# Minibinder swaps against a sigma-70 region 2 protein

The binder covered a largely helical surface that mixed nonpolar side chains, several arginines and lysines, and a short loop. That surface belongs to an RNA polymerase sigma-70 region 2 domain-containing protein from bacterium HR14, of which this sequence may be one domain.

Target: MDIGVELLETLERLFERAKRICLKKGLNEQDAEDCAAEVRLHLLLHLQRGGLISYAYFLHVLRGCLADFWNSQLPTVPLEVADLCGGGSHSPSWN

Starting binder, 82 residues in three helices: SDPNVNIRILAAAAANVPPGERAYMRDKLAQARGQRDLLRRFANNDPDADDEERAEQRASLREVERDLARFERGLREQGVIP

Modelled complex:
Amino acid sequence: MDIGVELLETLERLFERAKRICLKKGLNEQDAEDCAAEVRLHLLLHLQRGGLISYAYFLHVLRGCLADFWNSQLPTVPLEVADLCGGGSHSPSWN
Amino acid sequence: SDPNVNIRILAAAAANVPPGERAYMRDKLAQARGQRDLLRRFANNDPDADDEERAEQRASLREVERDLARFERGLREQGVIP
Repeated sequence: MDIGVELLETLERLFERAKRICLKKGLNEQDAEDCAAEVRLHLLLHLQRGGLISYAYFLHVLRGCLADFWNSQLPTVPLEVADLCGGGSHSPSWN
Repeated sequence: SDPNVNIRILAAAAANVPPGERAYMRDKLAQARGQRDLLRRFANNDPDADDEERAEQRASLREVERDLARFERGLREQGVIP
């Protein structure tokens, strides 16, 4: 089965779709492009290992990349600080 | 281009499966079934999707179900699966 050209075109369309979705979710232009590039890289590596891509796999990868982006934006609160606050029974906001 | 193009191409290829490709086709069927199952989970519950994304998930699921059914039917006709 030779689907190399069609798959490469699909990867470029999925890059653009990932970027559009990232922009809708509030990422700026540069962050959306970086996230979409990460998605494209994951898909390419999956294909190189003989894996099958689909819309579902694309969504799975995209959700992971978005989660990683959002985690990098969260304030980091050390666990020992949370323990001190937990003694008062009030959880700090992690979001 | 269609993000499910792999499955559509496999479904077309199932019309004539060379003997040396039977194990390959069984492996790809297992992968395609897994991808369909994952898409069902998104289409049934994706709280991060907006209405446009949900509509796209449902449309994609309908296409994948059609192509997967064709793939299975082709492989059965070729004797690759029972």

All structures and binding outcomes here came from computational prediction, not measurement. Each variant was compared with the parent, the best design up to that point.

## L38M

L38M left predicted affinity about the same. In the binder's second helix, Leu38 had rested against target Ala56. Methionine kept that contact and also reached target His60, without evident benefit. The parent stayed.

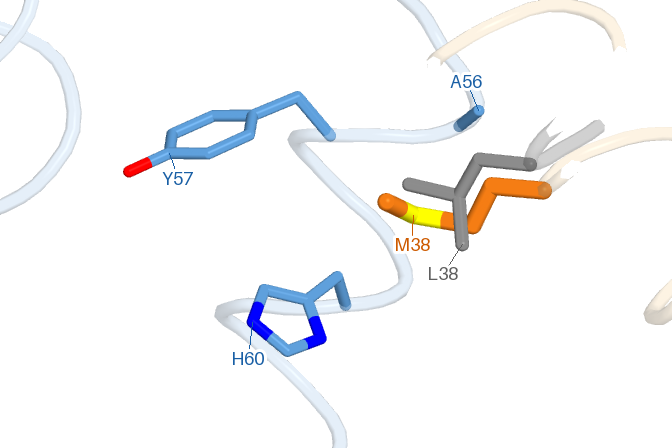
L38M near target Ala56, Tyr57 and His60, with the old side chain gray, the new one orange and target residues blue. In every panel, a dashed line is a polar contact in that particular model; a bond that most other predictions lack is treated as absent in the text.

## D50E

D50E was predicted to weaken binding sharply and was discarded. Asp50, in a binder loop, had formed a salt bridge with target Lys24. Glutamate keeps the charge but is one carbon longer, so the loop may depend on aspartate's geometry. The variant could not be placed reliably on the target, leaving the cause uncertain.

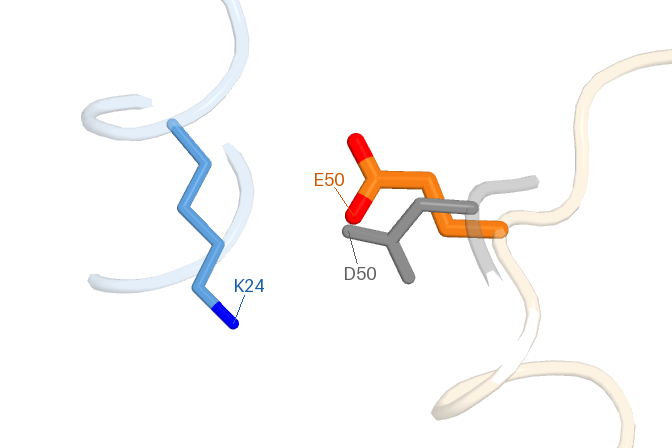
D50E with target Lys24.

## L38T

L38T underperformed in silico and was dropped. Threonine still touched target Ala56, but neighboring binder Leu39 no longer did. Since leucine and methionine both served here, the position probably suits a longer nonpolar side chain better than a short, polar one less suited to helices.

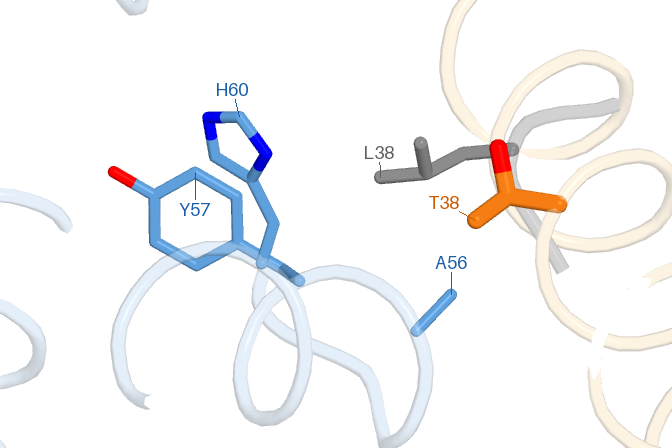
L38T near target Ala56, Tyr57 and His60.

## N6M

N6M was predicted to boost binding greatly and became the parent. In the binder's first helix, Asn6 had touched target Leu52 and hydrogen-bonded to the backbone of Ile53. Methionine gave up that bond and nestled among target Leu7, Leu47, Leu52 and Ile53. Covering this hydrophobic cluster with a flexible nonpolar chain likely outweighed the lost bond. Binder Ile7 also gained contact with target Leu52.

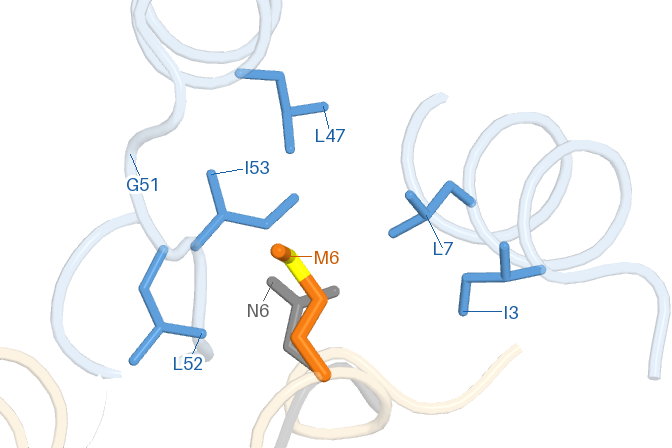
N6M among target Leu7, Leu47, Leu52 and Ile53.

## P3N

Predicted affinity held roughly steady with P3N, which was not kept. Pro3, in the binder's N-terminal loop, had lain against target Leu14 and Tyr55. Asparagine lost Leu14 but stayed on Tyr55 and formed a backbone-to-backbone hydrogen bond with it. The gains and losses may have canceled.

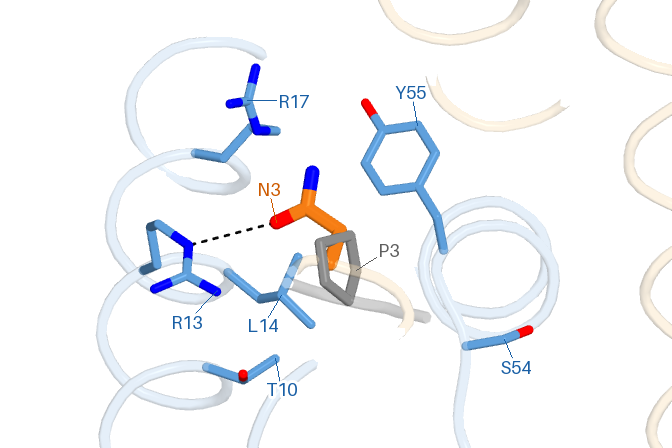
P3N near target Arg13, Leu14 and Tyr55.

## P3Y

P3Y outperformed the parent in silico and replaced it, carrying N6M along. Tyrosine kept proline's contacts with target Leu14 and Tyr55 and extended to Arg13 and Arg17. Aromatic rings lie well against arginine side chains, and the broader coverage probably explained the gain, even though binder Glu56 lost its salt bridge to target Arg17.

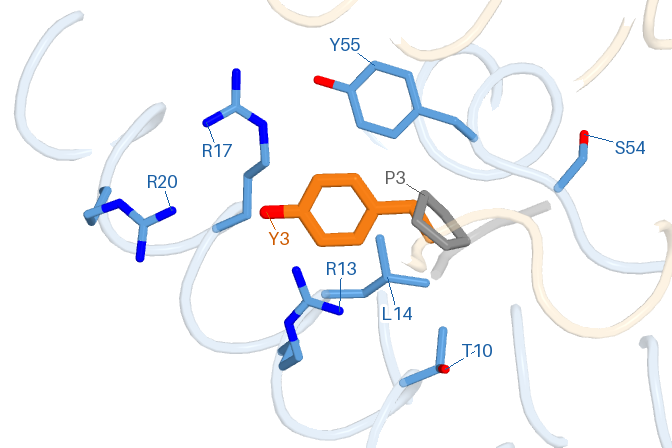
P3Y with target Arg13, Leu14, Arg17 and Tyr55.

## E77R

E77R made no appreciable difference to predicted binding and was set aside. Neither glutamate nor arginine at this spot in the binder's third helix made lasting contact with the target, which likely explained why reversing the charge mattered so little.

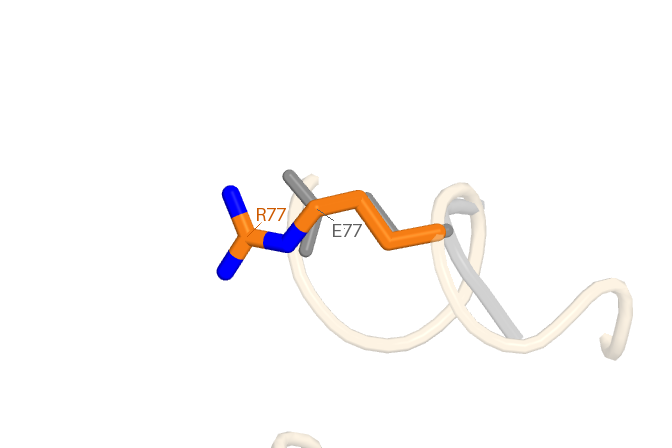
E77R, with no target residue close enough to draw.

## D2T

D2T performed on a par with the parent in silico and was not adopted. Near the binder's N-terminus, Asp2 had made a hydrogen bond involving backbone with target Thr10. Threonine instead leaned on and hydrogen-bonded to target Arg13, apparently an even trade.

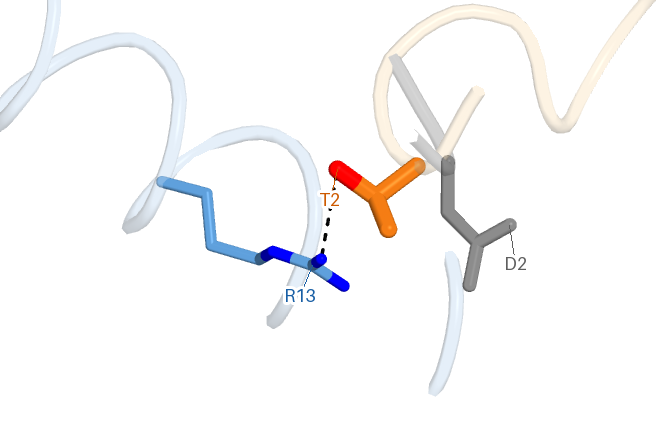
D2T with target Arg13.

## A49N

With A49N, predicted affinity was essentially unchanged, so the parent stood. Ala49, in a binder loop, had only grazed target Arg63, and asparagine found no stable partner. Some packing disappeared elsewhere, including that of binder Leu39 on target Ala56, at no evident cost.

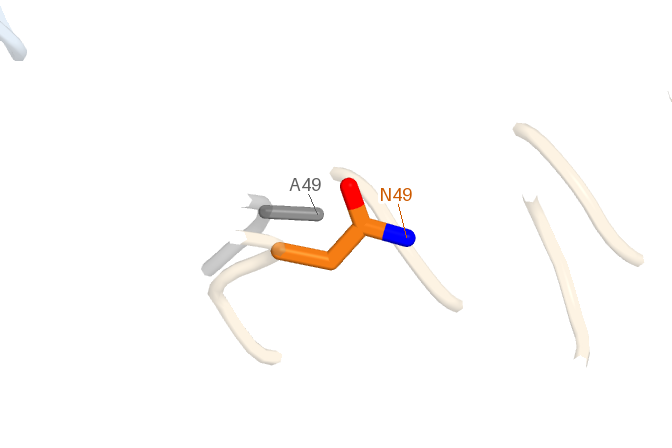
A49N, with no target residue near enough to show.

## I7T

I7T was predicted neither to strengthen nor to weaken binding noticeably and was left out. Ile7, in the binder's first helix, had pressed against target Leu52, which the smaller threonine merely brushed. This contact seemed dispensable, perhaps because other binder residues also covered Leu52.

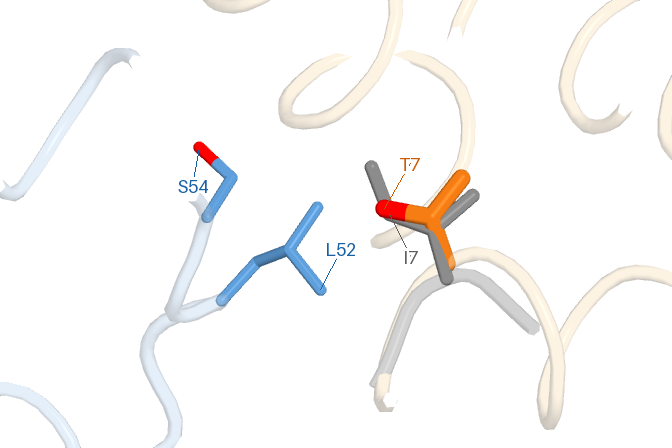
I7T near target Leu52 and Ser54.

## A30R

A30R matched the parent in silico and was not retained. Position 30, in the binder's second helix, did not consistently reach the target as either alanine or arginine, so the added charge presumably had no partner there.

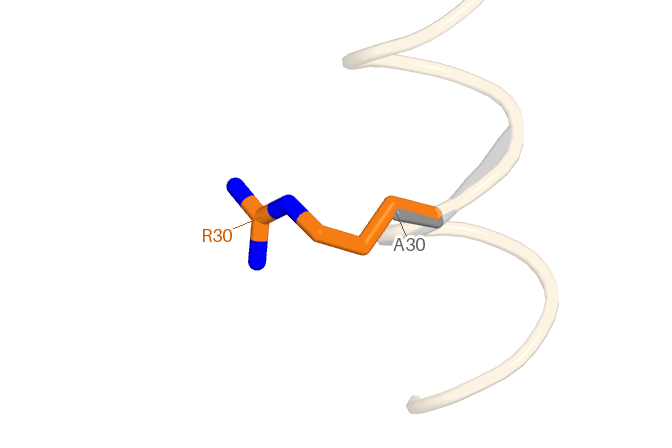
A30R, with no target residue within drawing range.

## Q35I

Predicted affinity decreased with Q35I, and the swap was rejected. From the binder's second helix, Gln35 had hydrogen-bonded to target Ser54 and the backbone of Leu52 while lying against both. Isoleucine preserved the packing but could form neither bond. This part of the target loop therefore seemed to need a polar partner.

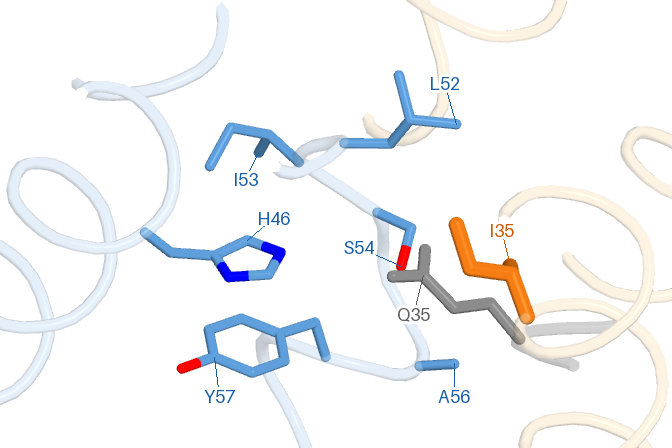
Q35I beside target Leu52, Ile53 and Ser54.

## E53W

E53W was predicted to diminish binding and was abandoned. Glu53, in the binder's third helix, had formed salt bridges with target Lys24 and Lys25 and touched Ile21. Tryptophan kept Ile21, reached target Leu59 and Leu62, and hydrogen-bonded to Tyr55. Those gains apparently failed to repay the lost charge pairing, along with lost packing such as binder Tyr3 on target Arg17.

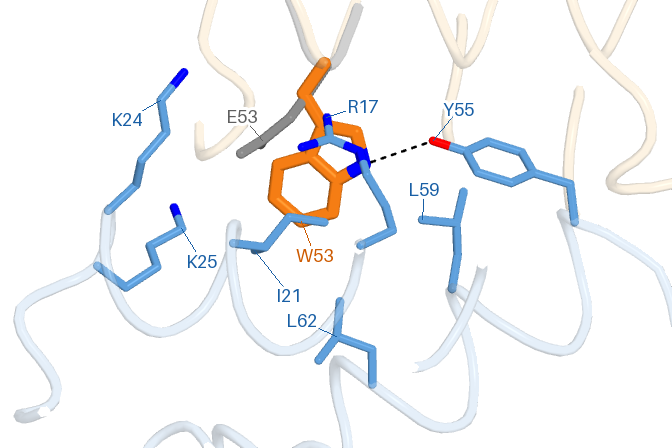
E53W among target Ile21, Lys24, Lys25, Tyr55, Leu59 and Leu62.

## E56V

E56V had little effect on predicted binding, and the parent remained. Glu56, also in the binder's third helix, had rested on target Arg17 and Tyr55, whereas valine touched only Tyr55. Binder Glu53 traded its salt bridge with target Lys24 for one with Arg17, which may have compensated.

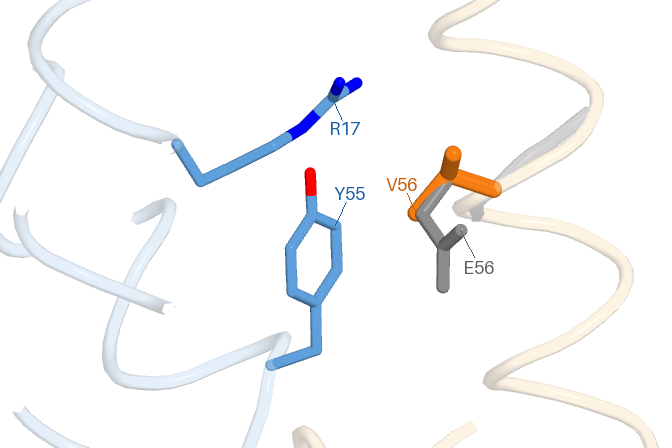
E56V with target Arg17 and Tyr55.

## Y3F

Y3F came out level with the parent in silico and was not taken forward. In the binder's N-terminal loop, phenylalanine covered target Arg13, Leu14, Arg17 and Tyr55 just as tyrosine had. This suggested that the ring mattered and the hydroxyl contributed little.

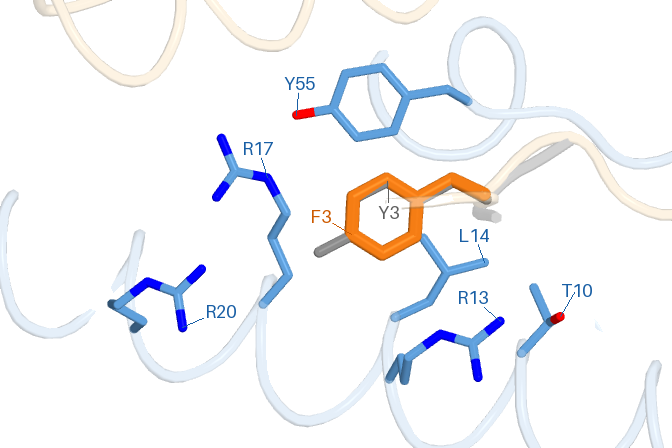
Y3F with target Arg13, Leu14, Arg17 and Tyr55.

## L10S

Predicted affinity hardly moved with L10S, which was not kept. Leu10, in the binder's first helix, had only skimmed target Leu52 in the parent, and serine made no persistent contact. There was probably little interaction to lose.

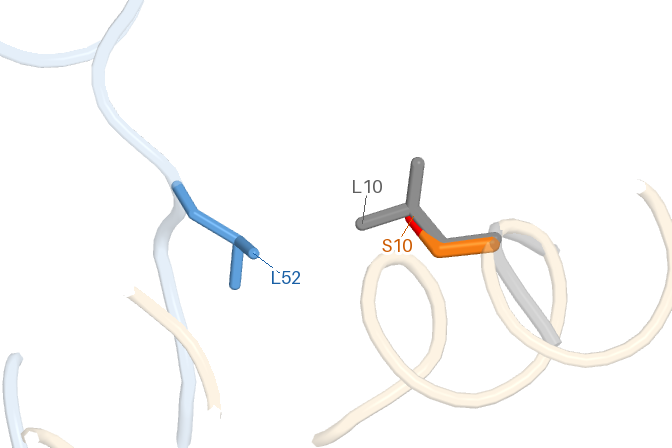
L10S near target Leu52.

## The resulting design

The best design carried P3Y + N6M. It far outperformed the starting binder in silico, and its interface was modelled with confidence.

Final binder: SDYNVMIRILAAAAANVPPGERAYMRDKLAQARGQRDLLRRFANNDPDADDEERAEQRASLREVERDLARFERGLREQGVIP

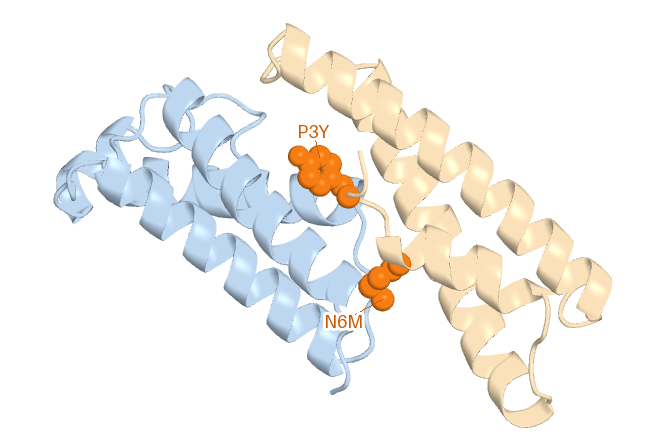
The final complex, with the target pale blue, the binder pale orange and the side chains changed by P3Y + N6M as orange spheres.

## What this target wants from a binder

The predictions favored covering two patches with the binder's N-terminal segment. Methionine at binder position 6, against target Leu7, Leu47, Leu52 and Ile53, gave the largest predicted gain. An aromatic ring at binder position 3, either tyrosine or phenylalanine, suited the face formed by target Arg13, Leu14, Arg17 and Tyr55.

Elsewhere they favored keeping polar partners: binder Gln35 for target Ser54 and the Leu52 backbone, binder Glu53 for target Lys24 and Lys25, and aspartate specifically at binder position 50, by target Lys24. Binder position 38 did best with leucine or methionine over target Ala56. Other modelled contacts, including the salt bridges from binder Arg8 to target Glu6 and binder Asp46 to target Arg63, went untested.

The predictions argued against lengthening binder Asp50 to glutamate, shortening Leu38 to threonine, and exchanging the polar bonds of Gln35 or Glu53 for hydrophobic bulk. Binder positions 2, 7, 10, 30, 49, 56 and 77 each tolerated the single swap tried, with no predicted gain.